# Recognition of a DUF6922 Domain by a Helical Minibinder

The target is a DUF6922 domain-containing protein from Bacillota.

Target sequence: MLHDKYIPEIFKPFFWDVDIKTIDLEFNRIYVIERLLNHGDHRTLRWLFSIYSLGDIREAVCVGRNFSLKTARYWQHFFHLSEGGCGVLELGDL

Starting binder sequence, the first template: VSNRELVEIFMEILDEPEFAKREEVREYKEFFRKLFKILLKNIKSIKSKEERQELIKHFLKMIFGNEEVAEKFFKKLKKRAEEEEKANQ

A model of the two together, with the target as the first chain:
Amino acid sequence: MLHDKYIPEIFKPFFWDVDIKTIDLEFNRIYVIERLLNHGDHRTLRWLFSIYSLGDIREAVCVGRNFSLKTARYWQHFFHLSEGGCGVLELGDL
Amino acid sequence: VSNRELVEIFMEILDEPEFAKREEVREYKEFFRKLFKILLKNIKSIKSKEERQELIKHFLKMIFGNEEVAEKFFKKLKKRAEEEEKANQ
């Protein structure tokens, strides 16, 4: 079980389309990480790294589909993903 | 300039009054140092200096949440790194 059970109330604006009380931090971790990396700030970064492992965050970058181009490029380099990073093929093949 | 020296310069600029007064710097300085070290390590293999600089700019924009602050910080970082290189000649 994670240290926090819910998205902190101060981050509610980043989840404009859902009730944050319905978000399960473990089950929905990819969604949470992707949203806050894409739209968040230094506060969300600190929080994410406090409750998720680097591996969890790296996984979200690998499998996430909704990153902006600049955000995806940055985190892919940050985690060194271009050198055999992800175990999942995400090429956009038909 | 080595990654160690660049991290030291990064931390020195964070200690300047205009940055040190910011809440995010007071609260998260060590966290920023850790992230910056990881970034520098993992982008070192990128041959394009311009690409590495863009990645550093993006990092700064994320930690300050303000493009103007990040650009000002980046200009200082670049200038201090260039001065350090000349001093090493």

Every structure here is a computed model, and every verdict of better or worse is a computed prediction, not a measured affinity.

## Helix 3 and its neighbors

The first design combines four edits in the binder: Phe31Ile, Ile46Met, Glu51Asp and Leu55Ala. In the template, Phe31 on helix 3 packs against target Leu45, Arg46 and Phe49. Ile46, in the loop after that helix, touches target His77. On helix 4, Glu51 hydrogen-bonds to His77, and Leu55 packs against target Tyr74 and His77. Together the edits are expected to hurt binding, and the template stays unchanged. The model does not place the new side chains reliably, so their contacts are unknown. Three of the four edits shorten a side chain that touches the target, and lost contact area may contribute, but no single edit can be blamed.

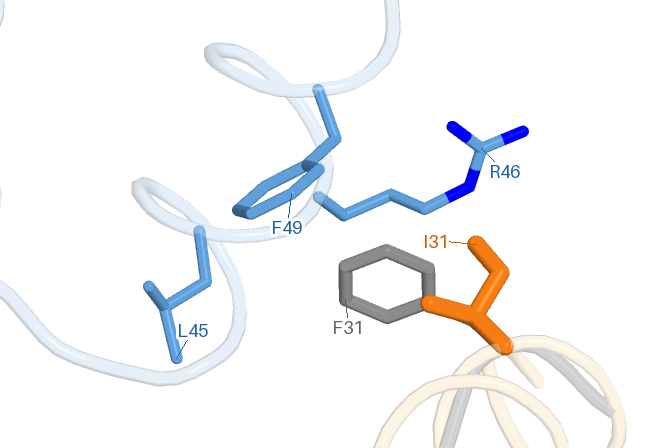
Phe31Ile laid onto the template's pose, with the old binder side chain in gray, the new one in orange, and target Leu45, Arg46 and Phe49 in blue. Each close-up shows one of several predicted models, with close polar atoms joined by dashes; some don't hold up in repeat predictions, and the text doesn't count them.

The next design makes one edit, Ile38Leu. Ile38 sits on helix 3 and packs against the ring of target Phe78. Leucine has the same number of carbons, branched at a different point. Even so, the edit is expected to hurt, and isoleucine is kept. The new contacts cannot be read with confidence. Since size and polarity hardly change, the likely difference is side-chain shape.

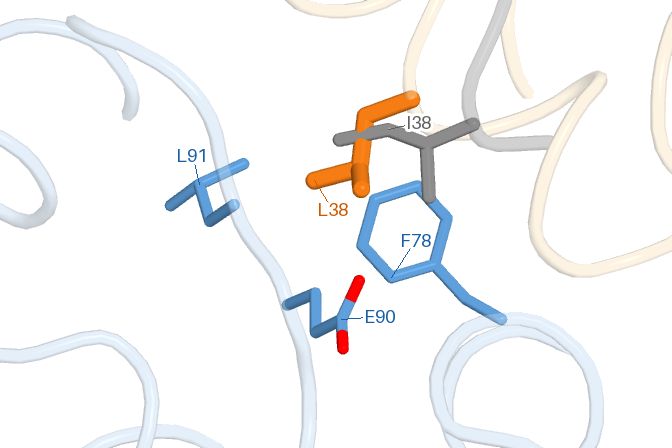
Ile38Leu, shown with target Phe78, Glu90 and Leu91.

Phe31Asp returns to helix 3 as a lone edit. Phe31 still lies against target Leu45, Arg46 and Phe49, a mostly greasy patch with one positive charge at its side. Aspartate could in principle attract the arginine, but it gives up the aromatic ring. The design is expected to hurt binding, and Phe31 remains. No dependable pose shows where Asp31 goes. A small, charged group is probably a poor exchange for a large hydrophobic one beside leucine and phenylalanine.

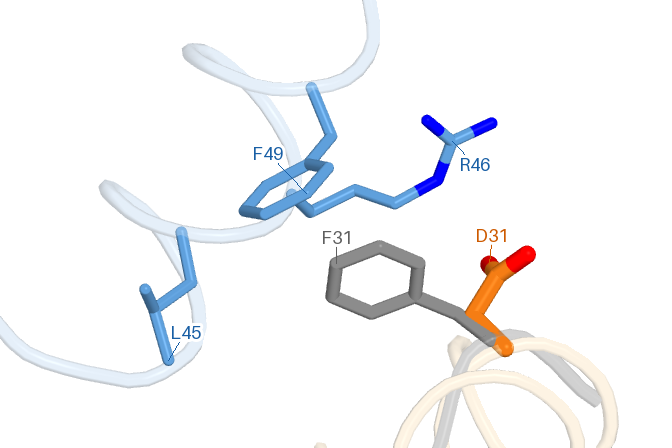
Phe31Asp laid onto the template's pose, near target Leu45, Arg46 and Phe49.

Asn42Ile changes a polar residue near the end of helix 3. The side chain of Asn42 hydrogen-bonds to the backbone of target Phe78, while its own backbone hydrogen-bonds to target His80; it also packs against both residues. The edit is predicted to weaken binding and is not kept. The modelled placement of Ile42 is too uncertain to list its contacts. One loss is certain from the chemistry alone: isoleucine's side chain cannot form a hydrogen bond, which probably matters here.

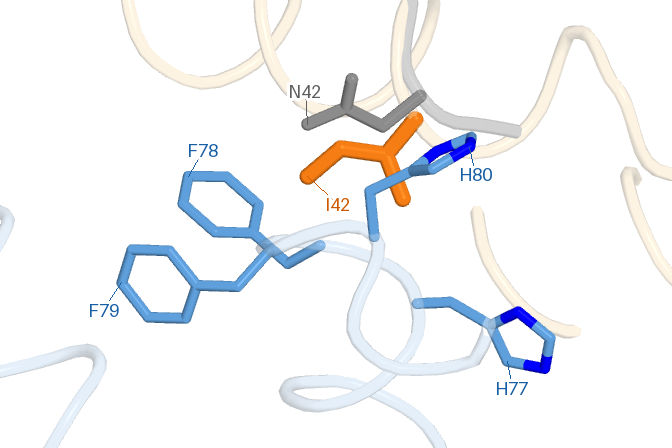
Asn42Ile laid onto the template's pose, with target His77, Phe78, Phe79 and His80.

Another design joins Tyr28Leu, Ile38Trp, Asn42Leu and Ile63Asn. Tyr28, on helix 3, packs against target His42 and Arg46; Ile38 and Asn42 hold the Phe78 contacts already described; Ile63, on helix 4, only grazes target His42. As a set, these edits are expected to hurt, so all four original residues stay. The new arrangement is not modelled confidently. Leu42, like Ile42, cannot replace the side-chain hydrogen bond of asparagine, though the other three edits may share in the loss.

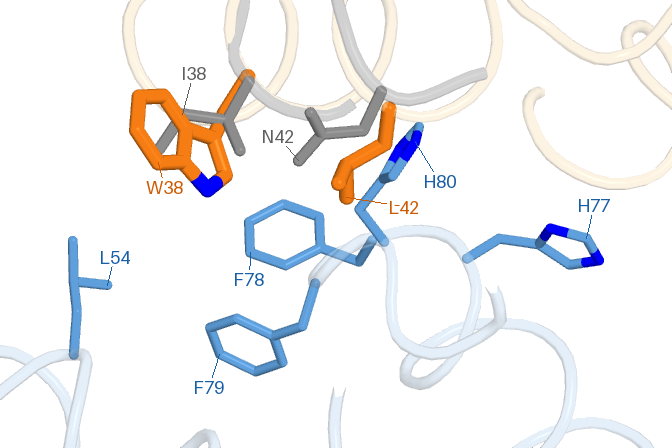
Asn42Leu and Ile38Trp laid onto the template's pose, with target Leu54, His77, Phe78, Phe79 and His80.

## Helix 4 beside Lys70 and Tyr74

His58Ser moves attention to helix 4, where His58 packs against target Lys70 and Tyr74. Serine is much smaller and has no ring. The edit is expected to hurt, and His58 is retained. What Ser58 touches cannot be stated with confidence, but its short side chain probably covers less of the tyrosine and of the lysine's carbon chain.

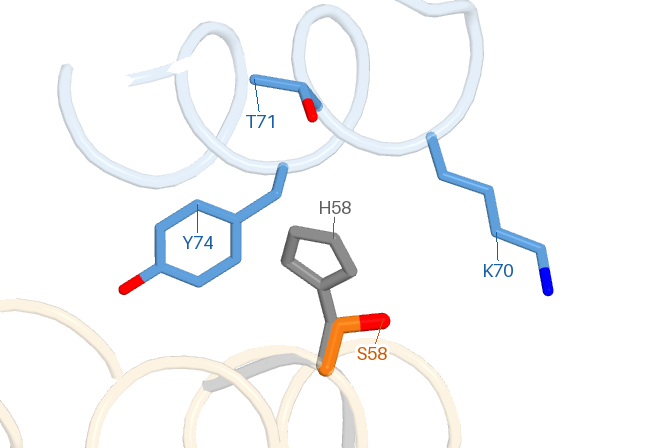
His58Ser laid onto the template's pose, near target Lys70, Thr71 and Tyr74.

Four edits come together in the following design: Asn42Ser, Ile46Gln, Leu55Tyr and His58Gln. They alter the hydrogen-bonding residue at Phe78, the loop contact with His77, the leucine against Tyr74 and His77, and the histidine beside Lys70 and Tyr74, all on the target. The combination is predicted to bind less well than the template, which is carried on intact. No trustworthy pose is available for the new side chains. Serine at 42 is still polar but shorter than asparagine, and glutamine at 46 puts a polar group where a hydrophobic one sat; either could contribute, and the design does not separate them.

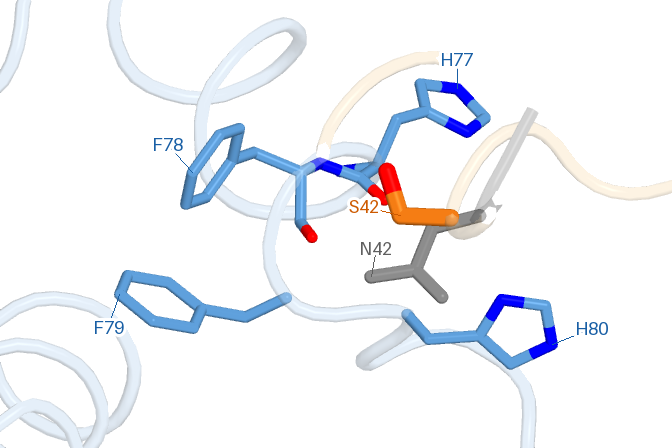
Asn42Ser laid onto the template's pose, with target His77, Phe78, Phe79 and His80.

His58Val tests a compact hydrophobic residue at the same helix 4 position, in place of the histidine that rests on target Lys70 and Tyr74. This edit, too, is expected to hurt, and it is not adopted. The model leaves the contacts of Val58 unsettled. Greasy character alone does not seem to be enough here, perhaps because valine is small and lacks an aromatic ring.

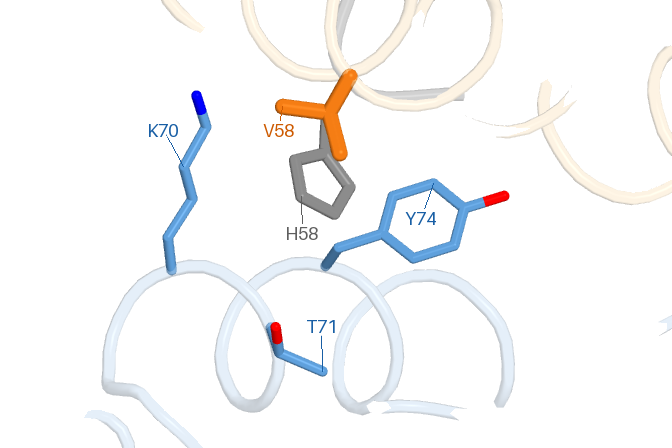
His58Val, shown with target Lys70, Thr71 and Tyr74.

His58Tyr keeps an aromatic ring at this position but makes the side chain larger. The histidine it replaces packs against target Lys70 and Tyr74. The edit is expected to help by a large margin, and Tyr58 enters the template. It packs against the same two target residues, now in a confident model. A bigger aromatic surface against a tyrosine and a lysine is the likely advantage.

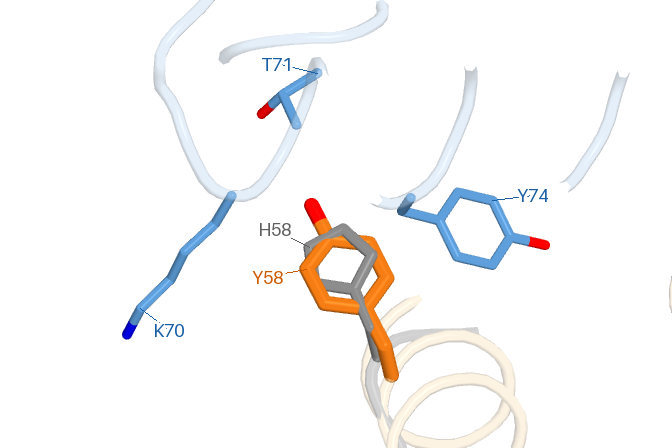
His58Tyr, shown with target Lys70, Thr71 and Tyr74.

## The loop and the face of helix 4

Ile46Tyr places a large aromatic residue in the loop between helices 3 and 4. In the template, Ile46 packs against target His77. The edit is expected to hurt badly, and Ile46 stays. Tyr46 is modelled against target His80 instead, leaving His77 without this contact. Tyrosine is probably too bulky to take isoleucine's place.

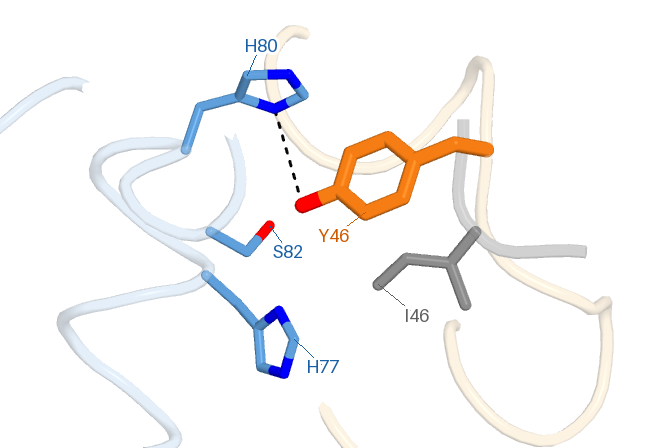
Ile46Tyr, shown with target His77, His80 and Ser82.

Tyr58Phe removes only the hydroxyl group from the tyrosine now in the template, which packs against target Lys70 and Tyr74. Predicted binding is essentially unchanged, and the template keeps Tyr58. Phe58 packs against the same pair. The ring therefore appears to matter more than the hydroxyl.

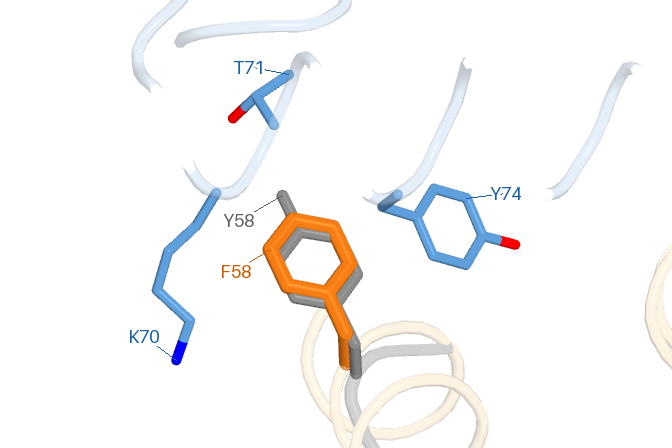
Tyr58Phe, shown with target Lys70, Thr71 and Tyr74.

Lys61Glu reverses a charge on helix 4, at a residue with no steady contact with the target. The edit is expected to help, and Glu61 joins the template. It makes no steady target contact either, so the interface does not explain the gain.

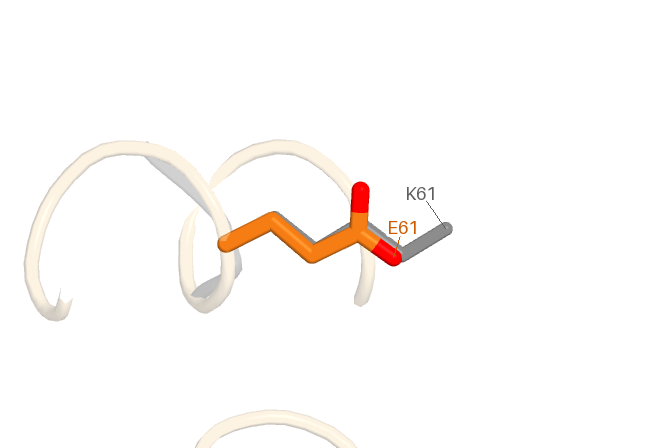
Lys61Glu, with no target residue close enough to be drawn.

The next design brings together Phe32Tyr, Leu39Phe, Ile46Asn and Tyr58Leu. Phe32 and Leu39 are on helix 3, the former against target His42 and the latter against target Tyr74 and Phe78. Ile46 covers target His77 from the loop, and Tyr58 lies on target Lys70 and Tyr74. The set is expected to hurt severely, and none of it is kept. Tyr32 now only brushes His42, Phe39 keeps its two partners, Asn46 has no steady contact, and Leu58 touches Lys70, Arg73 and Tyr74. Elsewhere, binder Glu51 loses its salt bridge with target Arg73 and its hydrogen bond to His77, while Leu55 loses Tyr74. New contacts also form, including a salt bridge between binder Glu67 and target Lys70, but they evidently do not compensate. The loss cannot be assigned to one edit.

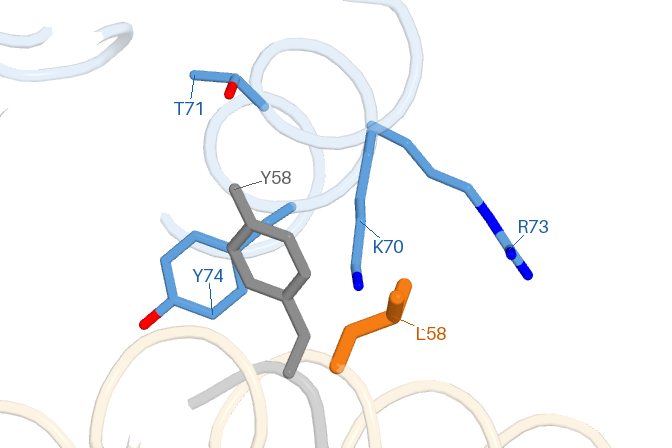
Tyr58Leu, shown with target Lys70, Thr71, Arg73 and Tyr74.

Leu55Met exchanges one hydrophobic residue for another on helix 4, where Leu55 packs against target Tyr74 and His77. It is expected to hurt, and leucine stays. Met55 is modelled against the same two residues, so the contacts do not account for the difference. Methionine's longer, more flexible chain may simply suit the site less well.

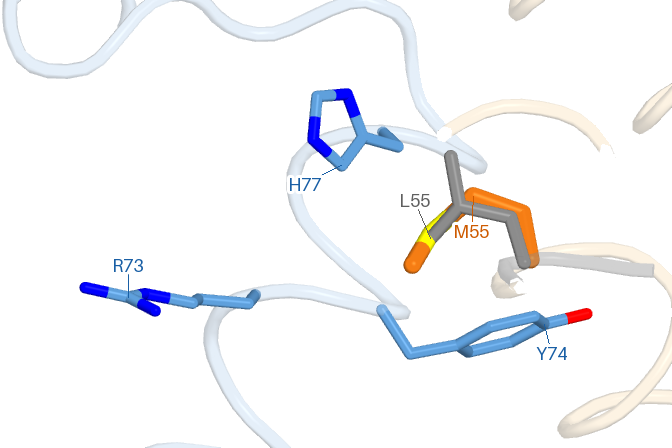
Leu55Met, shown with target Arg73, Tyr74 and His77.

## The periphery

Lys34Tyr, Gln53Glu, Lys57Leu and Ala87Glu are made together. Position 34 is on helix 3, 53 and 57 are on helix 4, and 87 is on helix 5; none of the original residues has a steady target contact. The design is expected to help, and all four edits are carried forward. Tyr34 lightly touches target Phe49 and Leu54, while the other three still have no steady contact. Tyr34 may add a little aromatic surface beside two hydrophobic residues, but the gain belongs to the group and is largely unexplained by contacts.

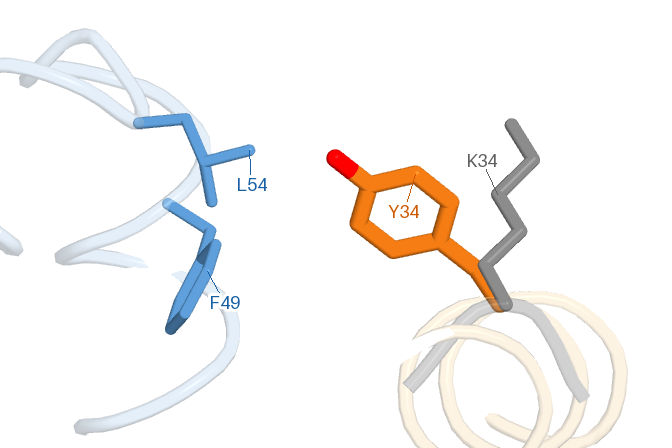
Lys34Tyr, shown with target Phe49 and Leu54.

Ser45Thr alters the loop residue that hydrogen-bonds to target Glu83. Threonine adds a methyl group but keeps the hydroxyl. The edit is expected to make almost no difference, and Ser45 stays in the template. Thr45 retains the hydrogen bond, and binder Ile38 also gains contact with target Leu54. Preserving the polar group probably explains why so little changes.

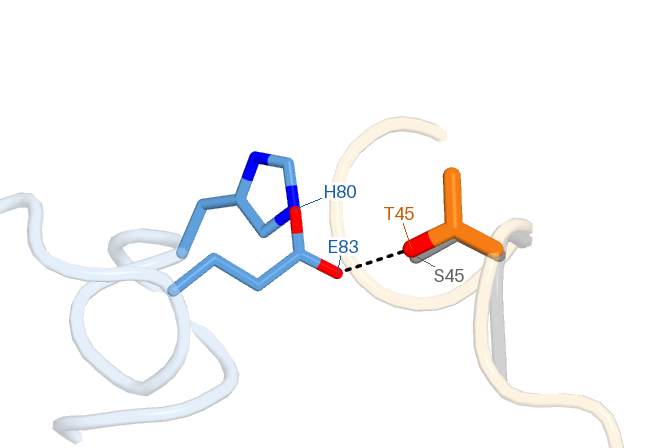
Ser45Thr, shown with target His80 and Glu83.

## Helix 3 from end to end

Tyr28Trp enlarges the aromatic residue on helix 3 that packs against target His42, Arg43 and Arg46 in the current template. The edit is expected to hurt strongly, and tyrosine is kept. Trp28 retains only Arg46, and the hydrogen bond between binder Ser45 and target Glu83 is lost as well. The larger ring system probably does not fit where tyrosine does.

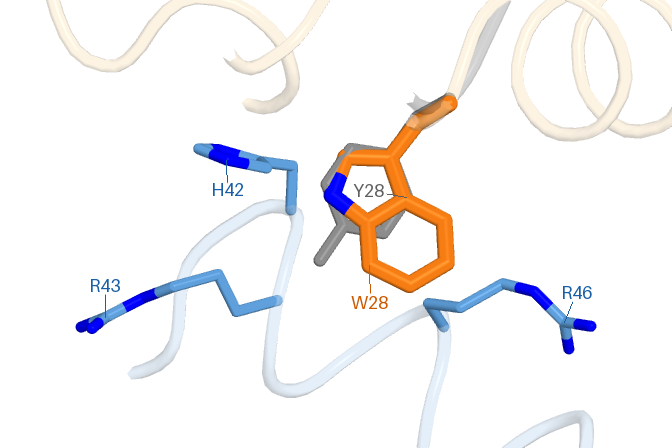
Tyr28Trp, shown with target His42, Arg43 and Arg46.

Glu84Arg reverses a charge on helix 5, away from any steady target contact. Predicted binding stays about level, so Glu84 remains. Arg84 makes no steady contact either, although binder Ile38 gains a touch on target Leu54. With no direct partner on the target, the charge at this position seems to matter little.

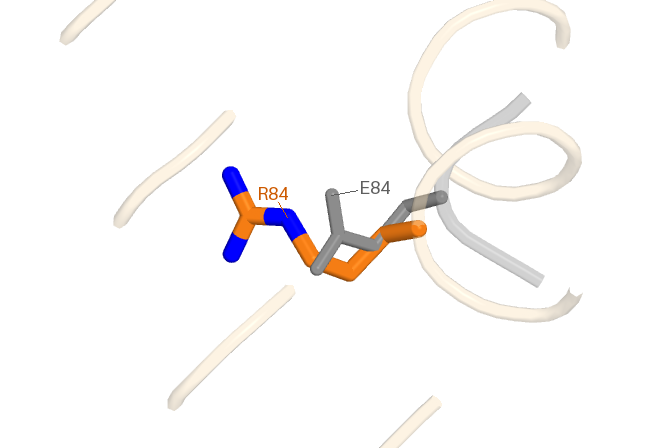
Glu84Arg, with no target residue close enough to be drawn.

Leu39His replaces a hydrophobic residue in the middle of helix 3, where Leu39 packs against target Tyr74 and Phe78. The edit is expected to hurt greatly, and Leu39 stays. His39 still packs against both rings, but two contacts elsewhere disappear: the Ser45 hydrogen bond to target Glu83 and the salt bridge from binder Glu54 to target Arg73. A more polar side chain is probably less suited to this greasy spot.

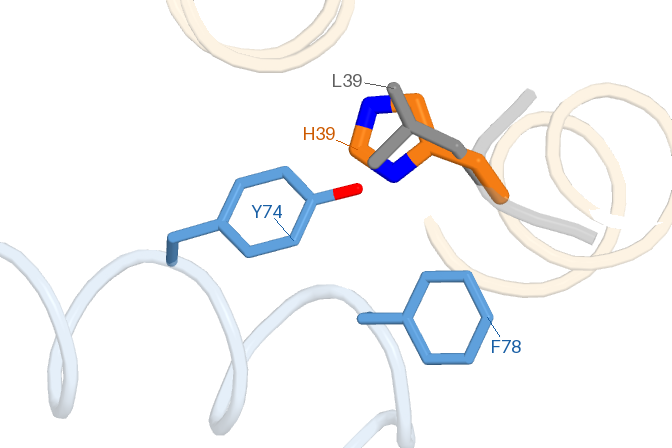
Leu39His, shown with target Tyr74 and Phe78.

## The assembled interface

The best design overall is the template as it now stands. It differs from the starting binder by His58Tyr, Lys61Glu, Lys34Tyr, Gln53Glu, Lys57Leu and Ala87Glu, and is predicted to bind far better.

Final binder sequence: VSNRELVEIFMEILDEPEFAKREEVREYKEFFRYLFKILLKNIKSIKSKEEREELILYFLEMIFGNEEVAEKFFKKLKKRAEEEEKENQ

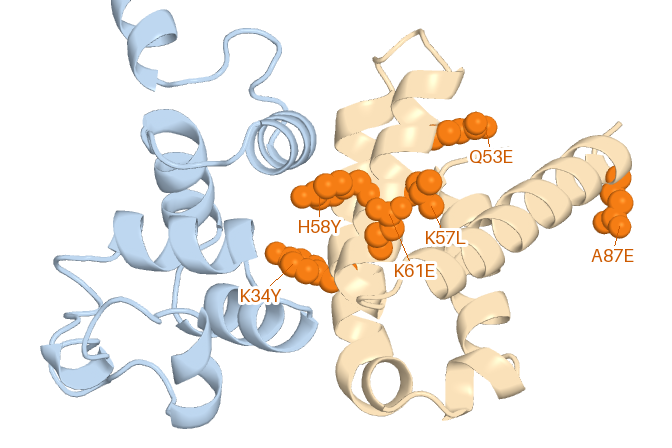
The whole final complex, with the target in pale blue, the binder in pale orange, and side chains that differ from the start as orange spheres.

## What this target wants from a binder

The predictions favor two neighboring helices that cover the target's aromatic and hydrophobic residues, with a few polar contacts at the edges. On helix 3, they favor tyrosine at 28, where tryptophan is expected to be much worse, and phenylalanine at 31, where aspartate is expected to hurt. They favor isoleucine at 38 over even the closely related leucine, and leucine at 39 over histidine. Asparagine suits position 42, where its side chain reaches the backbone of target Phe78; isoleucine there is expected to hurt, and designs containing leucine or serine also fare worse, though alongside other edits.

On helix 4, position 58 calls for a large aromatic side chain against target Lys70 and Tyr74. Tyrosine and phenylalanine are predicted to be about equal, both well ahead of histidine, while serine and valine fall below it. Leucine is favored over methionine at 55. Glu51 and Glu54 offer negative charge to target Arg73 and seem worth keeping, although neither was tested alone.

In the loop, isoleucine at 46 is favored over tyrosine, while its replacement by methionine, glutamine or asparagine was tried only in mixed designs that fare worse. At 45, serine and threonine appear interchangeable, as both keep the hydrogen bond to target Glu83.

Away from the contacts, glutamate at 61 is favored over lysine, and the group of edits at 34, 53, 57 and 87 is favored as a whole, for reasons the contacts leave mostly open. What the predictions advise against is trimming or adding polarity at the buried hydrophobic positions, swapping in bulkier aromatics at 28 or 46, and assuming that a side chain that keeps its contacts also keeps its predicted affinity.